Student: A tryptophan sits in a loop of our target, a Streptomyces GNAT family N-acetyltransferase, offering its broad ring to a small helical binder.

The target is: MHDPEIRRRRDDDLKACVEALATVYEADRYPARWPDDPAGWLTPEGLLGAWAAWDGAHVLGHVALTGTGYAMAAQVGLPSDELTSVSRLFATASARRRGVATALLATAVAAATADGLRPVLEVEDGGVAAVRLYERAGWRLVSSREGDWTTADGRTALLHTYLAPAGGTR

The starting binder is: SELEAVELIDRVAREMGYSERMREVLKRRAAEIASDPAALEKFERFVRALASGRAGSGSSDNYNRA

Computed backbone of the complex, before any changes:
């Protein structure tokens, strides 16, 4: 089996990324509501960079880094301009058990570290595999809050904020 | 041009008081979108809004699914 290729996303990649997102939506109801403009959803206003994992012409997963807003920076206790947010991290069902989500997260973290930024992220409580991924990678739970929507299984959304481990910098 | 986009974002980021590390990140993004004036305009608005505190957390869709 060939390892998927992870590379920086280009605008020409967006159609394939939307197709991958659609399979994740059908399988997992992520995002919670299908966006009116899926390519735009994958390119949020604060996008700093994105990567996709490829198997030939098909995208297996995606990750982005965005700027971090002041509310999340305050929860973390670090200045907003020292942080970057991991966003839009997902992997298709066909990518499971191939380590794609782990590799994408590591790619985003390496890029953030190269820029001297510390990653933060949110995950909804029902994303058990994602929570396990972050905790195995040494991310620290910083806070939790209720979201403003009802999950597909009828719960009030519960959001957890995680902070990446500090690099080797003192 | 790419140079013009980078210079624009660098000027805005310095005016808004961003750290040197974040300015380099913002300039790199500006270079990537330099050929799309609408994207560059939106990115400039983001850079100003984040520094002023108006670019809080995004929509409730910003959580991740691995």
């Amino acid at each position: 089996m060939h390892d998927p290729e992870i590379r920086r996303r280009r605008d020409d990649d967006l159609k394939a990324c939307v197709e991958a997102l659609a399979t994740v939506y059908e399988a997992d109801r992520y995002p919670a509501r299908w966006p009116d403009d899926p390519a735009g959803w994958l390119t949020p206003e604060g996008l700093l960079g994105a990567w996709a994992a490829w198997d030939g012409a098909h995208v297996l997963g995606h990750v982005a880094l965005t700027g971090t807003g002041y509310a999340m920076a305050a929860q973390v206790g670090l200045p907003s301009d020292e942080l970057t947010s991991v966003s839009r991290l997902f992997a298709t069902a066909s990518a499971r058990r191939r380590g794609v989500a782990t590799a994408l997260l590591a790619t985003a973290v390496a890029a953030a570290t190269a820029d001297g930024l510390r990653p933060v992220l949110e995950v909804e409580d029902g994303g058990v595999a994602a929570v396990r991924l972050y905790e195995r990678a040494g991310w620290r739970l910083v806070s939790s809050r209720e979201g403003d929507w009802t999950t597909a299984d009828g719960r009030t959304a519960l959001l957890h904020t995680y902070l990446a481990p500090a690099g080797g910098t003192r | 041009s790419e140079l013009e986009a980078v210079e624009l974002i660098d000027r805005v980021a310095r005016e808004m008081g961003y750290s040197e590390r974040m300015r380099e990140v913002l300039k790199r993004r500006a270079a990537e979108i330099a050929s799309d004036p609408a994207a560059l305009e939106k990115f400039e608005r983001f850079v100003r809004a984040l520094a002023s505190g108006r670019a809080g957390s995004g929509s409730s869709d910003n959580y991740n699914r691995a």

How do they meet?

Tutor: That tryptophan is the target's Trp149, which the binder's C-terminal tail touches while reaching Tyr30, Leu89 and Glu122. The binder's second and third helices lie against the target's Leu48, Leu117 and nearby loops. All structures and outcomes here are model predictions, with no experimental test behind them.

Student: Call the best design so far the parent. How does K42Y+F46Y+G53Q, in and just past the third helix, compare?

Tutor: It scores below the parent. The binder's Tyr42 rests on the target's Glu45, which lysine only grazed, but Tyr46 lacks phenylalanine's contact with Gly67, and Gln53 finds no steady partner. Giving up lysine's charge or glycine's flexibility could cost something, though the effects can't be separated.

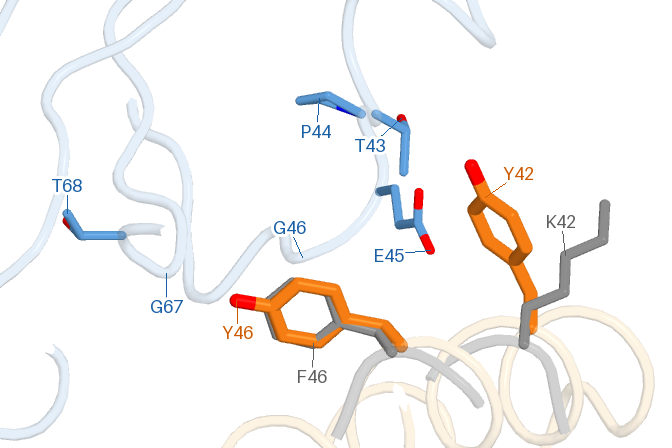
F46Y and K42Y near the target's Glu45, Gly46 and Gly67, with old side chains gray, new ones orange and target residues blue. Throughout, dashed lines are the polar contacts of just the one model drawn; the text goes by what most predictions agree on, which may be fewer bonds.

Student: What about N62Q alone, in the tail?

Tutor: Predicted affinity is essentially unchanged. The binder's Asn62 hydrogen-bonds to the target's Arg88, whereas the longer glutamine only brushes it, and the neighboring Asp61 loses its backbone bond there too. Those bonds seem dispensable here. The parent stays.

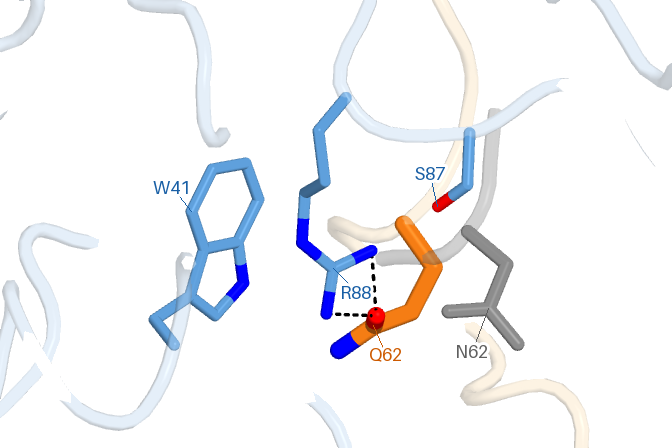
N62Q beside the target's Trp41, Ser87 and Arg88.

Student: And Y18H+S60M+R65Y, all in loops?

Tutor: That is a predicted gain, and it becomes the parent. The binder's His18 keeps tyrosine's contact with the target's Asp81 and adds a hydrogen bond. Met60 touches the target's Arg33 as well as Trp149. At binder position 65, arginine's side chain lay against the target's Tyr30; tyrosine also covers Val24, Asp28 and Phe90, and hydrogen-bonds to Asp28 and Arg96. A ring with a polar tip plausibly suits this mixed pocket, but the credit belongs to the set.

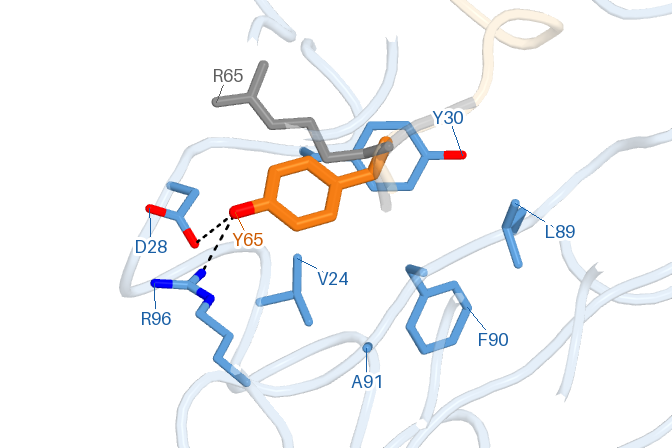
R65Y among the target's Val24, Asp28, Tyr30, Phe90 and Arg96.

Student: What if that methionine changes again, with M60R?

Tutor: The mutant is level with the parent and isn't kept. Both side chains lie on the target's Trp149, but arginine brings a positive charge near Arg33. Perhaps its favorable contact with the ring offsets the repulsion.

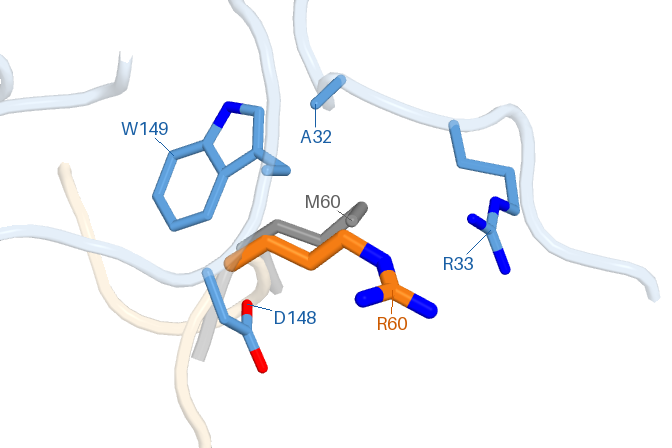
M60R near the target's Arg33, Asp148 and Trp149.

Student: How does the tail take G58N+N64W+A66F?

Tutor: The calculation has no real preference, so the parent stands. The binder's Asn64 hydrogen-bonds to the target's backbone at Val86, Arg88, Leu89 and Glu122. Tryptophan gives that up and leans on Glu124 as the pose shifts. Phe66 lies against the target's Leu89 and Ala130, while Asn58 holds nothing steadily. New nonpolar contact may compensate for the lost bonds.

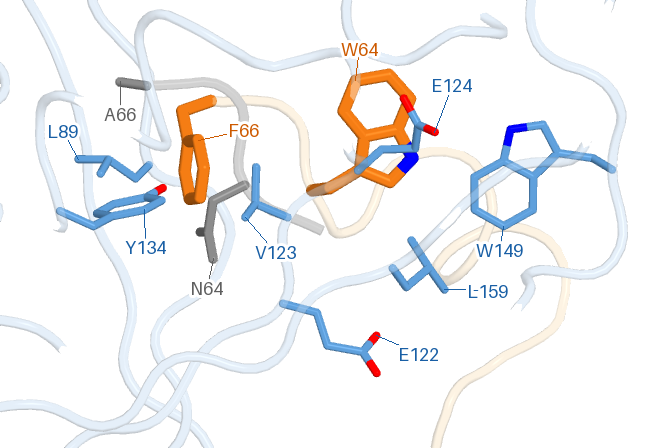
N64W and A66F with the target's Leu89, Glu122, Glu124 and Tyr134.

Student: Next is H18M+L50A+A66G, spanning a loop, the third helix and the tail.

Tutor: Predicted affinity falls. The binder's Met18 loses histidine's hydrogen bond to the target's Asp81, Ala50 lacks leucine's contact with Thr68, and Gly66 hardly meets Leu89 or Tyr134, which alanine's backbone bonded to. The pose shifts too. Each site loosens, so I can't single out a cause.

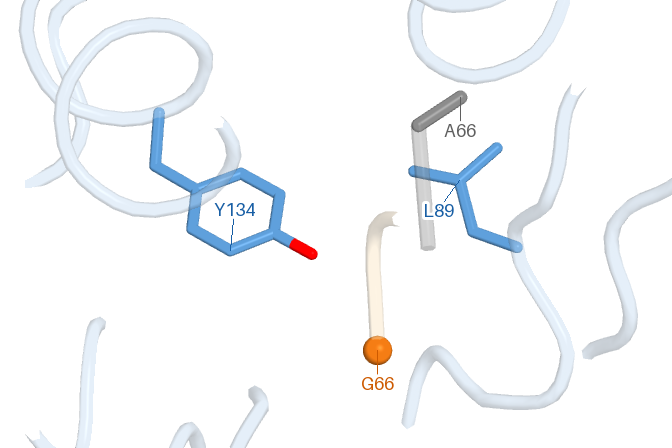
A66G near the target's Leu89 and Tyr134, with the old binder laid onto the new pose.

Student: And R21F, in the second helix, as part of R21F+Y63F+A66G?

Tutor: A large predicted loss, with no reliable placement of the binder. In the parent, Arg21 hydrogen-bonds to the backbone of the target's Gly116, and Tyr63 nestles among Tyr30, Glu122, Glu124, Trp149 and Leu159. Phenylalanine removes polar groups at both positions, and Gly66 may loosen the tail's end. Without a trustworthy structure, those remain guesses.

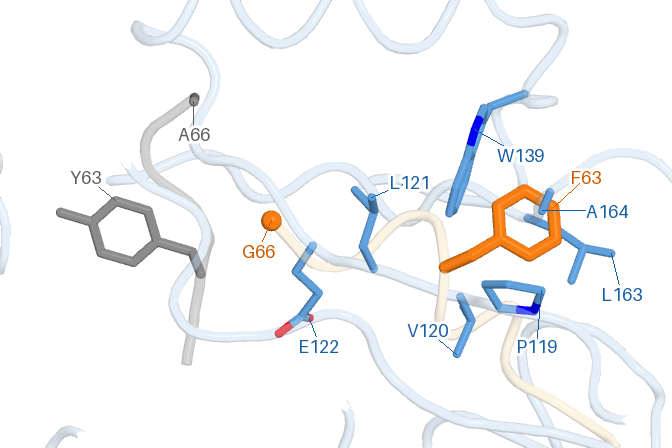
Y63F and A66G with the mutant laid onto the parent's pose, showing the target's Leu121, Glu122, Trp139 and Leu163.

Student: What does F46Y do by itself?

Tutor: It scores about the same as the parent, which stays. The binder's ring still lies on the target's Glu45 and Gly46, and tyrosine hydrogen-bonds to the Gly67 backbone. Meanwhile the binder's Lys42 and Leu50 lose contacts, so it looks like an even trade.

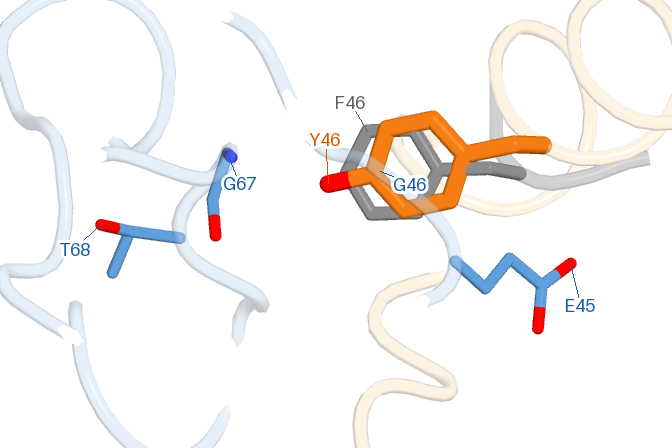
F46Y beside the target's Glu45, Gly46, Gly67 and Thr68.

Student: How about G17S+V25K+A55S, one in the second helix and two in loops?

Tutor: It is strongly disfavored by the calculation, and no dependable pose emerges. The binder's Gly17 and Ala55 only skim the target, but Val25 sits against its Leu48 and Asp115. I suspect lysine's charge fits poorly beside that leucine, despite the nearby aspartate, although the serines could contribute.

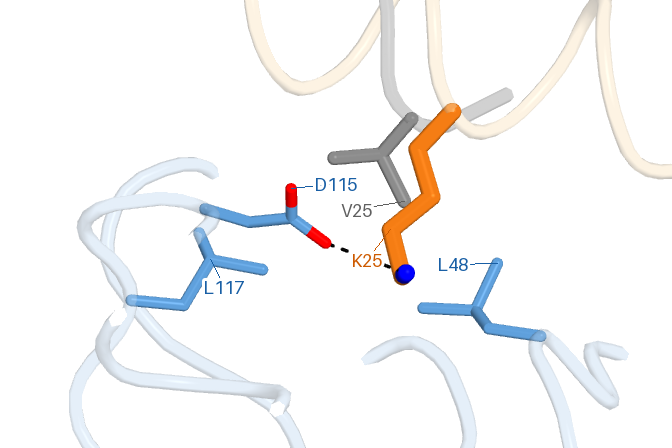
V25K near the target's Leu48, Asp115 and Leu117.

Student: Suppose we enlarge several side chains, with F46Y+D61W+A66M?

Tutor: There is no appreciable predicted change, so it isn't kept. The binder's Tyr46 again bonds to the target's Gly67. Trp61 adds Pro35 to aspartate's contact with Trp41, and Met66 reaches Ala101 while keeping alanine's backbone bonds. Other contacts slip, including the binder's Leu50 against Thr68. Touching more residues needn't improve the prediction.

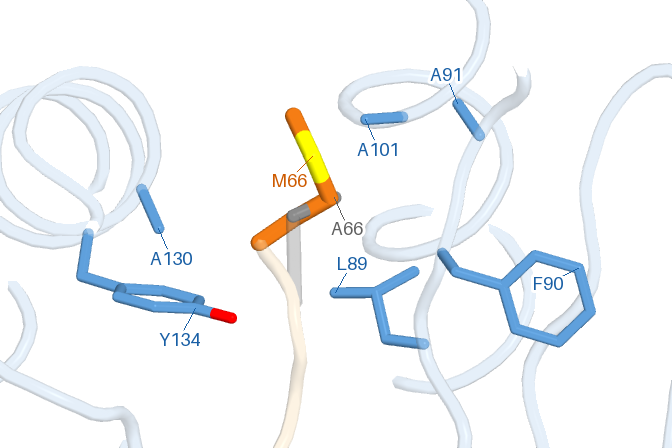
A66M among the target's Leu89, Ala101, Ala130 and Tyr134.

Student: What happens with M22K+A55S+Y65R?

Tutor: This mutant scores below the parent. In the binder's second helix, Lys22 bonds to the backbone of the target's Leu83 but loses methionine's contact with Leu117. Ser55 has no steady partner. Arg65 keeps the target's Tyr30 and Leu89 while giving up Val24, Asp28, Phe90 and Arg96. Lost nonpolar packing at binder positions 22 and 65 is a plausible explanation.

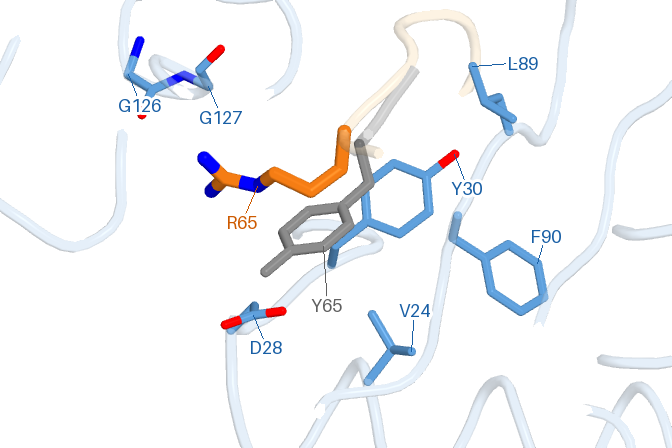
Y65R near the target's Val24, Asp28, Tyr30 and Phe90.

Student: And E32N+Y63L+N64H, in the second helix and tail?

Tutor: The calculation disfavors it. The binder's Asn32 can't keep glutamate's salt bridge to the target's Arg8. The pose shifts, with Leu63 leaving tyrosine's site for the target's Val86, Ser87, Leu121 and Tyr134, and His64 resting on Tyr30 without asparagine's backbone bonds. Since the mutant carrying Trp64 also lost those bonds and held level, I wouldn't blame that alone.

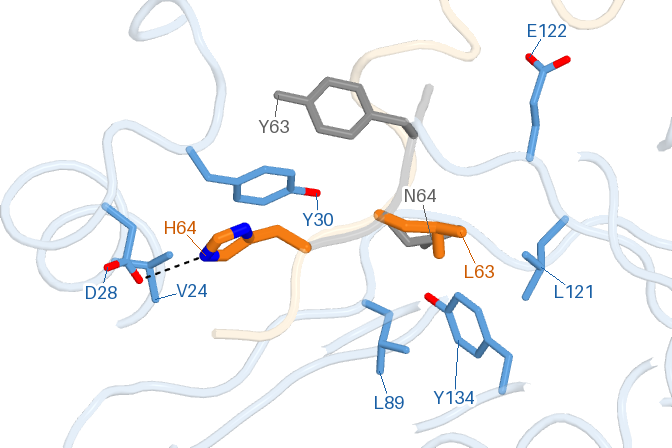
N64H and Y63L with the target's Tyr30, Leu89, Leu121, Glu122 and Tyr134.

Student: What does I33L+F46Y+M60R give?

Tutor: Predicted affinity rises, making this the new parent. The binder's Tyr46 bonds to the target's Gly67, Arg60 lies on Trp149, and Tyr63 gains a bond to the Ala32 backbone. Position 33, in the second helix, has no steady target contact as either isoleucine or leucine. F46Y and M60R were each neutral alone, so leucine may help within the binder, or the substitutions may cooperate. The contacts don't decide it.

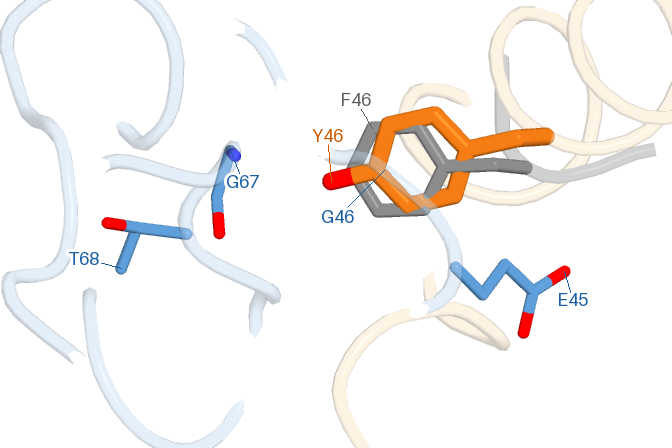
F46Y with the target's Glu45, Gly46, Gly67 and Thr68.

Student: Then S19T+R28K+Y65W, which keeps similar chemistry at each position?

Tutor: It brings a predicted loss. The binder's Thr19, in a loop, keeps serine's bond to the target's Asp81, and Lys28, in the second helix, keeps arginine's salt bridge to Asp115. Trp65 spreads onto the target's Ala91 and Arg96 but lacks tyrosine's hydrogen bond to the latter. Elsewhere, the binder's His18 and Tyr46 lose hydrogen bonds, and its Arg29 and Asp36 approach like charges. These scattered costs may outweigh the larger ring.

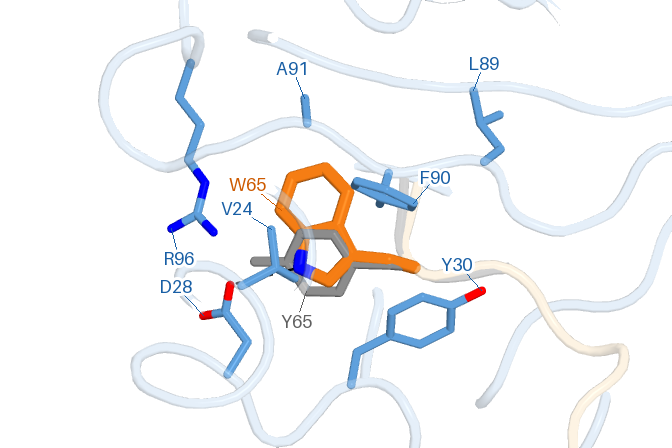
Y65W among the target's Val24, Asp28, Tyr30, Ala91 and Arg96.

Student: How about just G58S, in the tail?

Tutor: It is favored by the calculation and becomes the parent. The binder's Gly58 grazes the target's Arg145, and serine has no steady contact at all. However, the adjacent Ser59 now hydrogen-bonds to the target's Glu122 and Arg145, and Asn62 to Arg88. Serine is less flexible than glycine, so it may help position its neighbors.

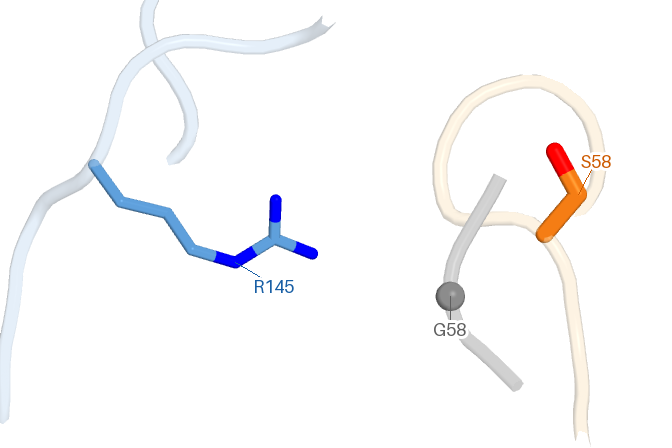
G58S near the target's Arg145.

Student: And V25I, back in the second helix?

Tutor: Predicted affinity drops. Isoleucine keeps valine's contacts with the target's Leu48 and Asp115 and adds Leu117. But the binder's Arg21 loses its bond to Gly116, and Ser59 its bond to Glu122. Even one extra carbon may nudge the helix out of place.

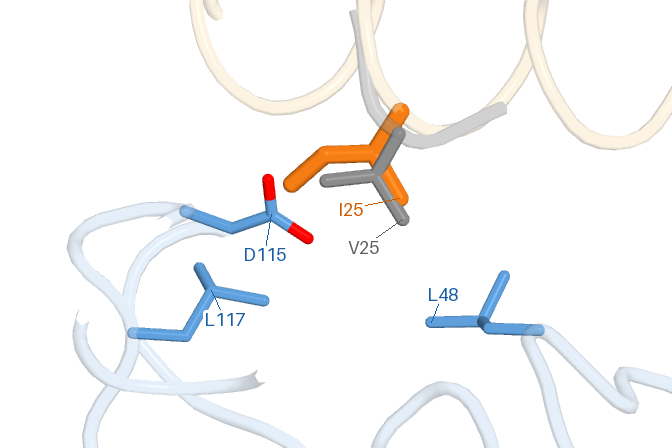
V25I against the target's Leu48, Asp115 and Leu117.

Student: Which design is best overall?

Tutor: The one carrying Y18H+I33L+F46Y+G58S+S60R+R65Y. It scores far above the start, with a confidently predicted interface.

Its sequence is: SELEAVELIDRVAREMGHSERMREVLKRRAAELASDPAALEKFERYVRALASGRAGSSSRDNYNYA

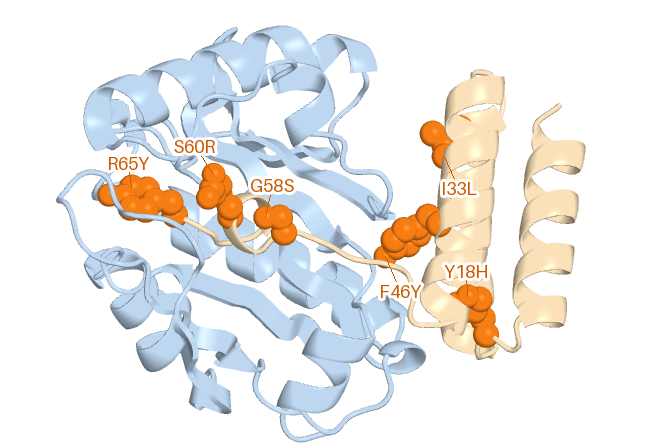
The whole final complex, target pale blue and binder pale orange, with side chains that differ from the start as orange spheres.

Student: So what does this target want from a binder?

Tutor: The predictions favor a snug second helix, with valine at binder position 25 against the target's Leu48 and methionine at 22 against Leu117. Around them, the binder's Arg21 bonds to Gly116, Arg28 pairs with Asp115 and Glu32 with Arg8, while His18 bonds to Asp81. Phenylalanine or tyrosine serves at binder position 46.

In the tail, they favor serine at 58, a long side chain at 60 over the target's Trp149, and tyrosines at 63 and 65, both touching its Tyr30. The binder's Asn64 bonds to the target's backbone, though a mutant with tryptophan there holds level.

Avoid isoleucine at binder position 25. Be wary too of lysine at 22 or 25, of replacing Arg21 or either tail tyrosine, and of glycine at 66, remembering that those warnings come from mutants with several substitutions at once.